# Refining a minibinder against an RNA polymerase sigma factor

The target is an RNA polymerase sigma factor from Desulfobulbaceae, or possibly one domain of it. Sigma factors direct bacterial RNA polymerase to promoters.

Target sequence: MHPTDKEIVREVLAGKKQRFAEIVTRYQQPVFNLMLRSTRDEYDAADLTQEVFCKAYKKLATYRPEFSLFSWLYTLAINVANDWGRSQARAHRRLQALKYGDLNSTIITFGNNDTEAREREKMLEAALAQLQTETREILILRYRHEQPVRDVASAFKMTESAVKMRVKRGLEQLQKILSEMNDHVR

Starting minibinder, 70 residues: MSKEELKAQLEFAELIFKAEEQLRNIIREFKKYKDKMTPEQREEFMRQYLFYYIQFKTLLRIYDLIVEEE

Modelled complex:
């Protein structure tokens, strides 16, 4: 939790609406990264990131200041991504009867880096992409963004025990996926 | 519109202007060096561009919401 988030939200709700720009600046990158994982297109991800912050602005009074603002934003982002995915699945089913192939699956691999570290990064991102969206994003919140179990639990409306169990199962799934990828290379 | 509301709108507009100025600077740098960039430099340029592109577009939309509240 960023130490000034609670103060910024309080001031925005009290009428200093310009301070909401600080929330956008602070959190747009992780929200965009989530959207890019879900849409696999930079411009769609940018549009959905904008939508997340617009919804966050409109719903800001529902944020509970004793919990992480970032975790709260993250669940809004997941909901936006899921709604977009359902709309695209309907559109893609009609278009997919006419086409094609995984052009969008290659977008996950950014850059043309030939180092071993870059290849491991690509493998990890590909493995994460195979997880259910909520499980993937809970893992990312916990370990990439270091959000406490308490804050993740509150944001997802789960018990802390349920979060811990979801994380354990998600790590096991991830480990299995990565192992299968390495066996294929070996 | 109160004096405080006008001040807040002007301050928000300044943030939008700064984000747009950063975008223009990044585009200018790209045009200046595009043929000399390594793949890693191009990737970093894209990350910086998208950061300010998202900031600019998002702040514009939030500004519209603020104005609509009147």
């Amino acid at each position: 939790m960023h130490p000034t988030d609670k103060e910024i939200v309080r001031e925005v709700l009290a009428g200093k609406k310009q301070r909401f720009a600080e929330i956008v600046t602070r959190y747009q990158q992780p929200v965009f990264n989530l959207m890019l994982r879900s849409t696999r297109d930079e411009y769609d991800a940018a549009d959905l990131t904008q939508e997340v912050f617009c919804k966050a602005y409109k719903k800001l009074a529902t944020y509970r200041p004793e919990f992480s603002l970032f975790s709260w934003l993250y669940t809004l982002a997941i909901n936006v991504a899921n709604d977009w995915g359902r709309s695209q699945a309907r559109a893609h089913r009609r278009l997919q009867a006419l086409k094609y192939g995984d052009l969008n699956s290659t977008i996950i691999t950014f850059g043309n880096n030939d180092t071993e570290a870059r290849e491991r990064e690509k493998m990890l991102e590909a493995a994460l992409a195979q997880l259910q969206t909520e499980t993937r994003e809970i893992l990312i919140l916990r370990y990439r963004h270091e959000q406490p179990v308490r804050d993740v639990a509150s944001a997802f409306k789960m018990t802390e025990s349920a979060v811990k169990m979801r994380v354990k199962r998600g790590l096991e799934q991830l480990q299995k996926i990565l192992s299968e990828m390495n066996d294929h290379v070996r | 519109m109160s004096k405080e509301e006008l001040k807040a709108q002007l301050e928000f507009a300044e943030l939008i202007f700064k984000a747009e100025e950063q975008l223009r600077n990044i585009i200018r740098e790209f045009k200046k060096y595009k043929d000399k960039m390594t793949p890693e430099q191009r990737e970093e340029f894209m990350r910086q561009y998208l950061f300010y592109y998202i900031q600019f577009k998002t702040l514009l939309r939030i500004y519209d919401l603020i104005v609509e509240e009147e």

The site is a mostly helical surface where nonpolar target residues such as V24, F32 and F53 lie among polar ones such as Q28 and Q50. The binder meets it mainly through helix 2.

Nothing here was made or measured: all structures and binding effects are computed. Each trial is compared with the reference, the best design so far, beginning with the starting sequence.

## Trial 1: E43D and T58W

These helix 2 changes are strongly disfavored by the calculation. In the reference, binder T58 rests against target V24 and F53, while binder E43 only grazes target R118. The variant has no reliable pose. Tryptophan may be too bulky here, though the two changes are not separated.

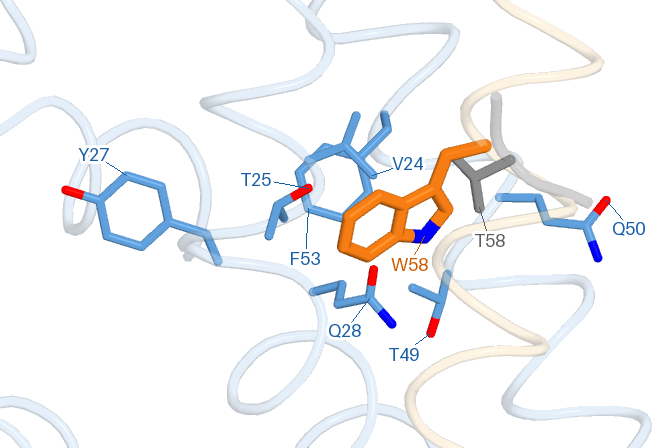
T58W near target V24 and F53, with the variant overlaid on the earlier pose (old side chain gray, new orange, target residues blue). Only one of the repeated predictions is pictured each time, with dashes for its possible hydrogen bonds; the text follows the consensus of the predictions, so the two can differ.

## Trial 2: E4Q

Removing this charge from helix 1 is predicted to be neutral. Neither glutamate nor glutamine makes a lasting contact with the target, and the reference stays.

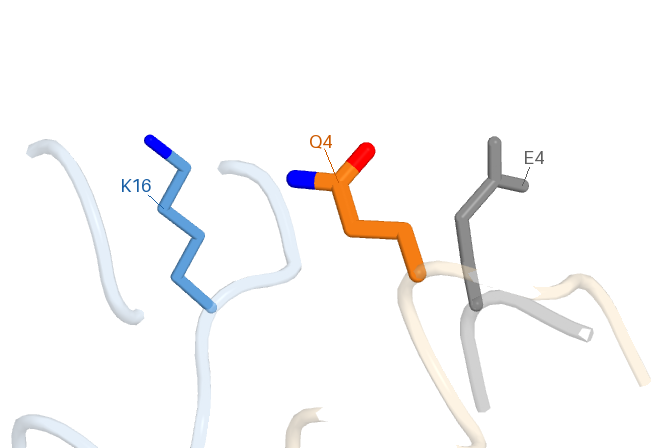
E4Q, shown with target K16.

## Trial 3: E43Y and T58L

Predicted affinity falls sharply, and the binder cannot be placed with confidence. The same two positions are involved as in trial 1. Leucine is smaller than tryptophan and chemically suits target V24 and F53, but it may still need more room than threonine. E43Y could also contribute.

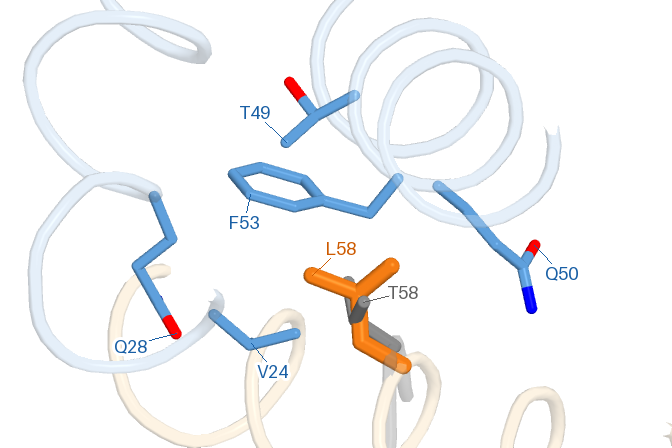
T58L near target V24, T49 and F53.

## Trial 4: E40D

Shortening this acidic side chain in helix 2 is predicted to be tolerated, with no real gain. A faint contact with target N113 gives way to an equally faint one with N112, suggesting a peripheral position. The reference is unchanged.

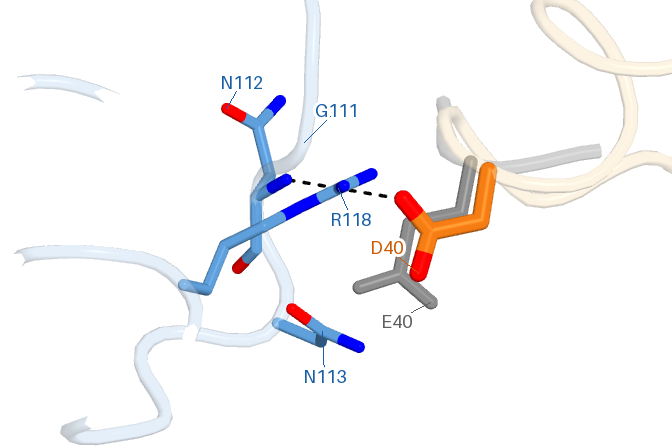
E40D near target N112 and N113, with the old binder overlaid on the new pose.

## Trial 5: R61G and E69W

This pair, late in helix 2, leaves predicted affinity about level and is not kept. Glycine gives up most of binder R61's contact with target Q50 and C54. Tryptophan loses binder E69's salt bridge to target K17 and hydrogen bond to target Y57. Meanwhile, binder K57 gains a salt bridge to target D47, which may offset those losses.

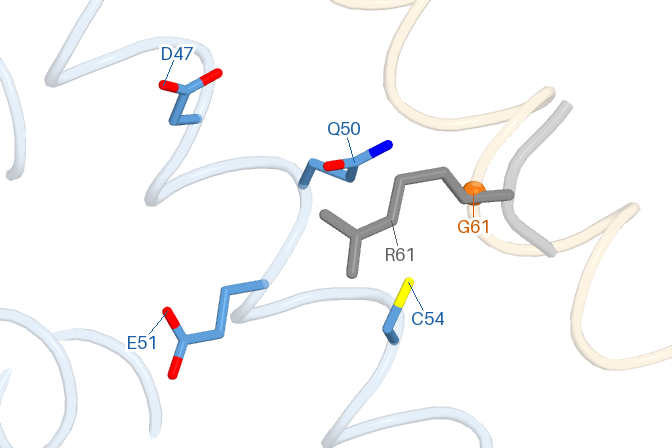
R61G near target Q50 and C54.

## Trial 6: F51L and L65Q

The calculation disfavors these helix 2 changes. In the reference, binder F51 lies against target Q28, with a backbone hydrogen bond, and binder L65 covers target C54, Y57 and K58. No dependable pose emerges for the variant. A smaller side chain at 51 or a polar one at 65 could each weaken the packing.

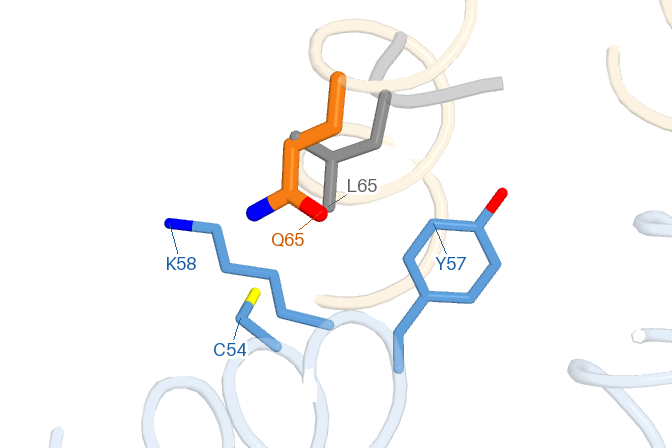
L65Q near target C54, Y57 and K58.

## Trial 7: E11W and L59F

Together, these aromatic substitutions are predicted to be neutral, so the reference stands. In helix 1, W11 trades a hydrogen bond to target Q18 for packing against it. In helix 2, F59 meets target A21 and V24, as leucine did. The pose shifts: binder R61 gains a hydrogen bond to target Q50, but binder I62 and L65 leave target C54. Gains and losses may cancel.

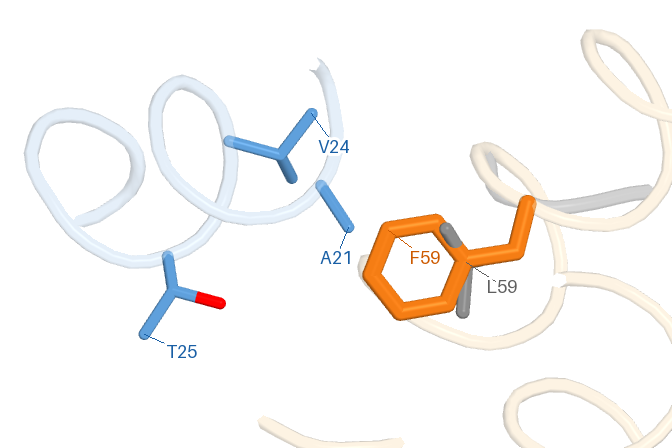
L59F near target A21 and V24, with the old binder overlaid on the new pose.

## Trial 8: T58Y and L65R

This combination is predicted to be highly damaging, and it yields no trustworthy pose. Tyrosine may crowd target V24 and F53, as suspected for the other large replacements of binder T58. Arginine also replaces a nonpolar contact with a positive charge near target K58, so either change could be responsible.

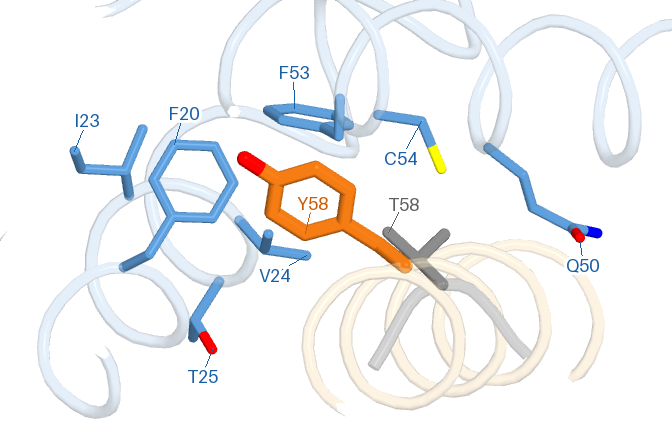
T58Y near target V24, F53 and C54, with the variant overlaid on the earlier pose.

## Trial 9: R47Y

Predicted affinity rises with this single helix 2 change, and the variant becomes the reference. Arginine had no persistent target contact, and tyrosine only brushes target I108. An uncharged ring may suit that nonpolar neighbor better, but so light a contact does not fully explain the gain.

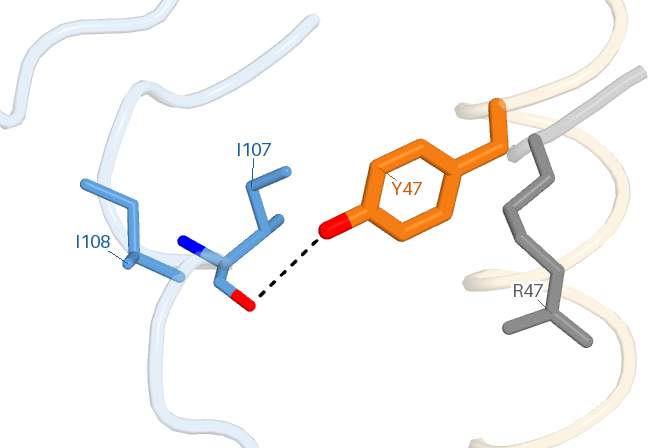
R47Y near target I107 and I108.

## Trial 10: F12Y and Y49F

Adding a hydroxyl in helix 1 and removing one in helix 2 is predicted to be deleterious. Binder Y12 keeps phenylalanine's contacts with target Q18 and A21, whereas binder F49 loses the contact tyrosine made with target Y100. That loss is a plausible cause, though neither change is tested alone.

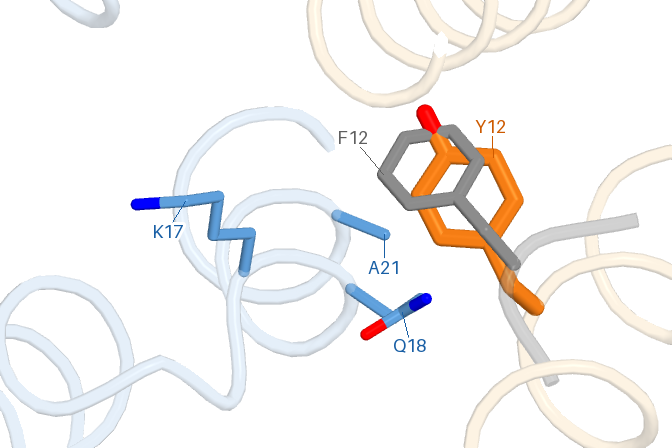
F12Y near target K17, Q18 and A21.

## Trial 11: F51M and T58S

The calculation favors this pair, and both changes are carried forward. Binder M51 preserves the backbone hydrogen bond to target Q28 and extends its packing to Q29 and F32, perhaps because methionine is flexible. Binder S58 stays against target V24 but loses F53, and binder Y47 now reaches target Q29. Serine fits the idea that space at 58 is limited, although its own contribution is unknown.

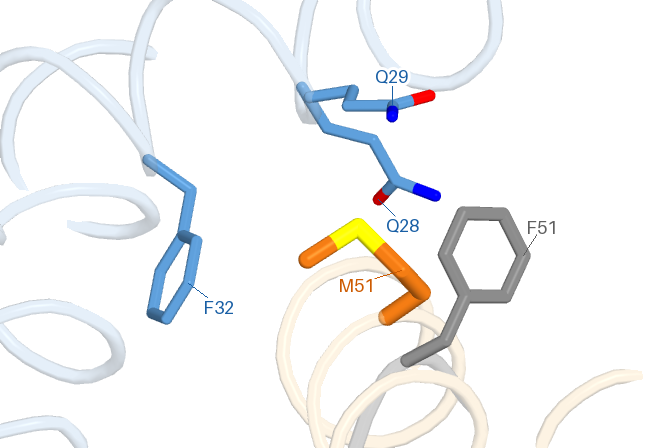
F51M near target Q28, Q29 and F32.

## Trial 12: I54K and K57R

Predicted affinity drops steeply, leaving no credible pose. Binder I54 sits in the middle of the interface, among target Q28, F32, A46 and T49, where burying a lysine is likely to be costly. K57R, beside target Q50, preserves the charge and seems the less likely cause.

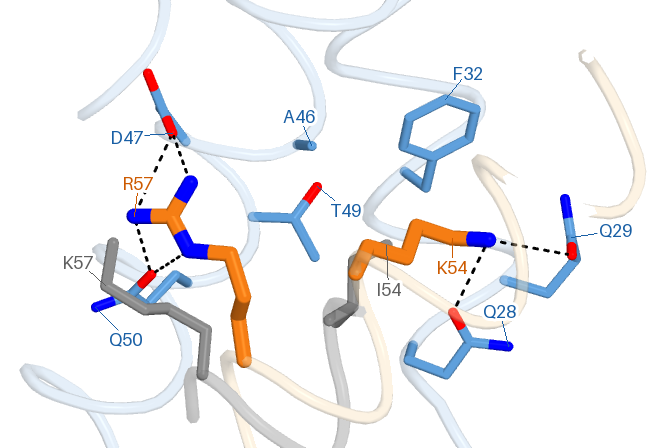
I54K and K57R near target Q28, F32, A46, T49 and Q50.

## Trial 13: L15Y and M46Q

These changes are disfavored by the calculation. In helix 1, Y15 settles against target A21 and E22, where leucine only skimmed Q18 and A21. In helix 2, Q46 hydrogen-bonds to target E42 and meets I107, but loses methionine's contact with target Y43. Binder L50 also parts from target F32 and Y43, so lost hydrophobic packing may outweigh the new contacts.

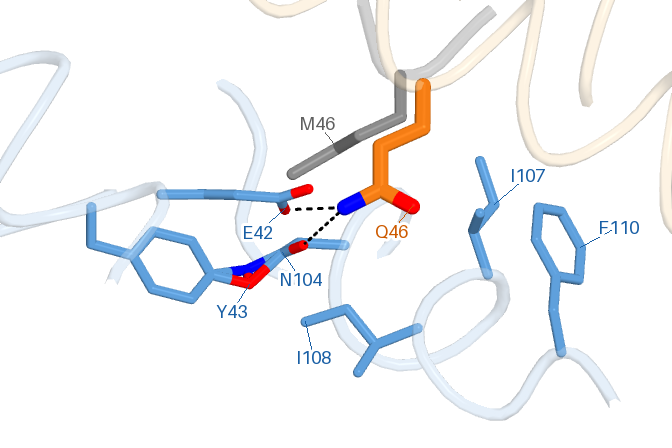
M46Q near target E42, Y43 and I107.

## Trial 14: Q55Y and K57M

This helix 2 pair is predicted to be beneficial and becomes the reference. Binder Y55 gives up glutamine's hydrogen bond to target T25 and lies against A21 and V24, keeping the backbone hydrogen bond to Q28. Binder M57 contacts target Q50 as lysine did, without the charge. Better cover of nonpolar surface may explain the gain, which belongs to the pair.

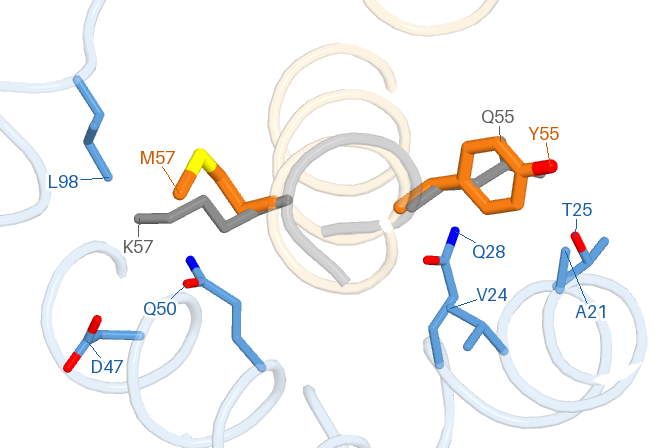
Q55Y and K57M near target A21, V24, T25, Q28 and Q50.

## Trial 15: E43K and I66M

Predicted affinity hardly moves, and neither helix 2 change is kept. Binder K43 makes firmer contact with target F110 than glutamate did, but brings a positive charge near target R118. Binder M66 retains target K17 and loses Y57. These effects may roughly balance.

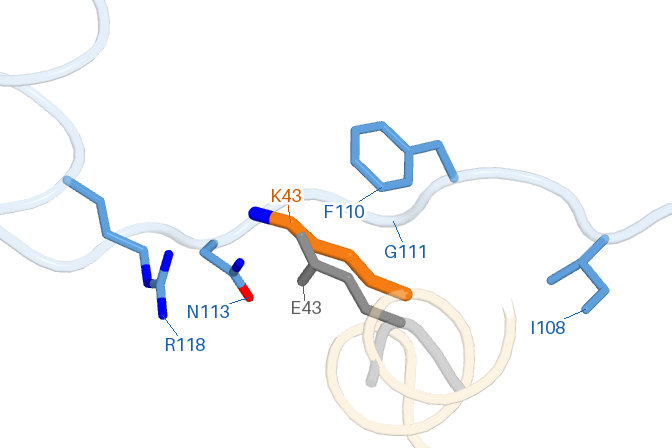
E43K near target I108, F110 and R118.

## The final design

The best design comes from trial 14 and carries R47Y, F51M, Q55Y, K57M and T58S. The calculation favors it by a wide margin over the start and models its interface confidently.

Final sequence: MSKEELKAQLEFAELIFKAEEQLRNIIREFKKYKDKMTPEQREEFMYQYLMYYIYFMSLLRIYDLIVEEE

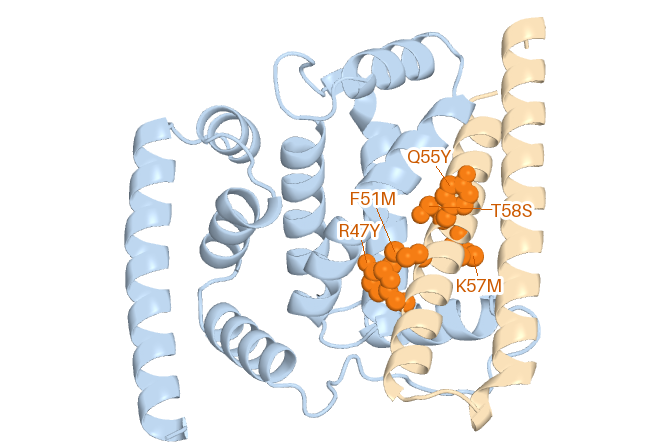
The final complex, with the target pale blue, the binder pale orange and side chains that differ from the start as orange spheres.

## What this target wants from a binder

The predictions favor a largely nonpolar face on helix 2. Binder L50, M51 and I54 gather around target F32, and Y47 joins them while hydrogen-bonding to target Q29 and meeting F110. Binder Y55 covers target A21 and V24, with a small residue at 58 and methionine at 57 nearby. Farther along, binder I62, L65 and I66 surround target Y57.

At the margins, binder Y49 and M46 contact target L103 in the final model and appear worth keeping. Binder E69 and E70 pair with target K17, although E69's salt bridge can be lost at little predicted cost when R61G accompanies the change. Conservative changes at binder 4 and 40 matter little.

The predictions argue against larger side chains at binder 58, a charge at 54, and polar replacements at 46 or 65. Each of these warnings comes from paired changes and remains an inference, with the most consistent support at position 58.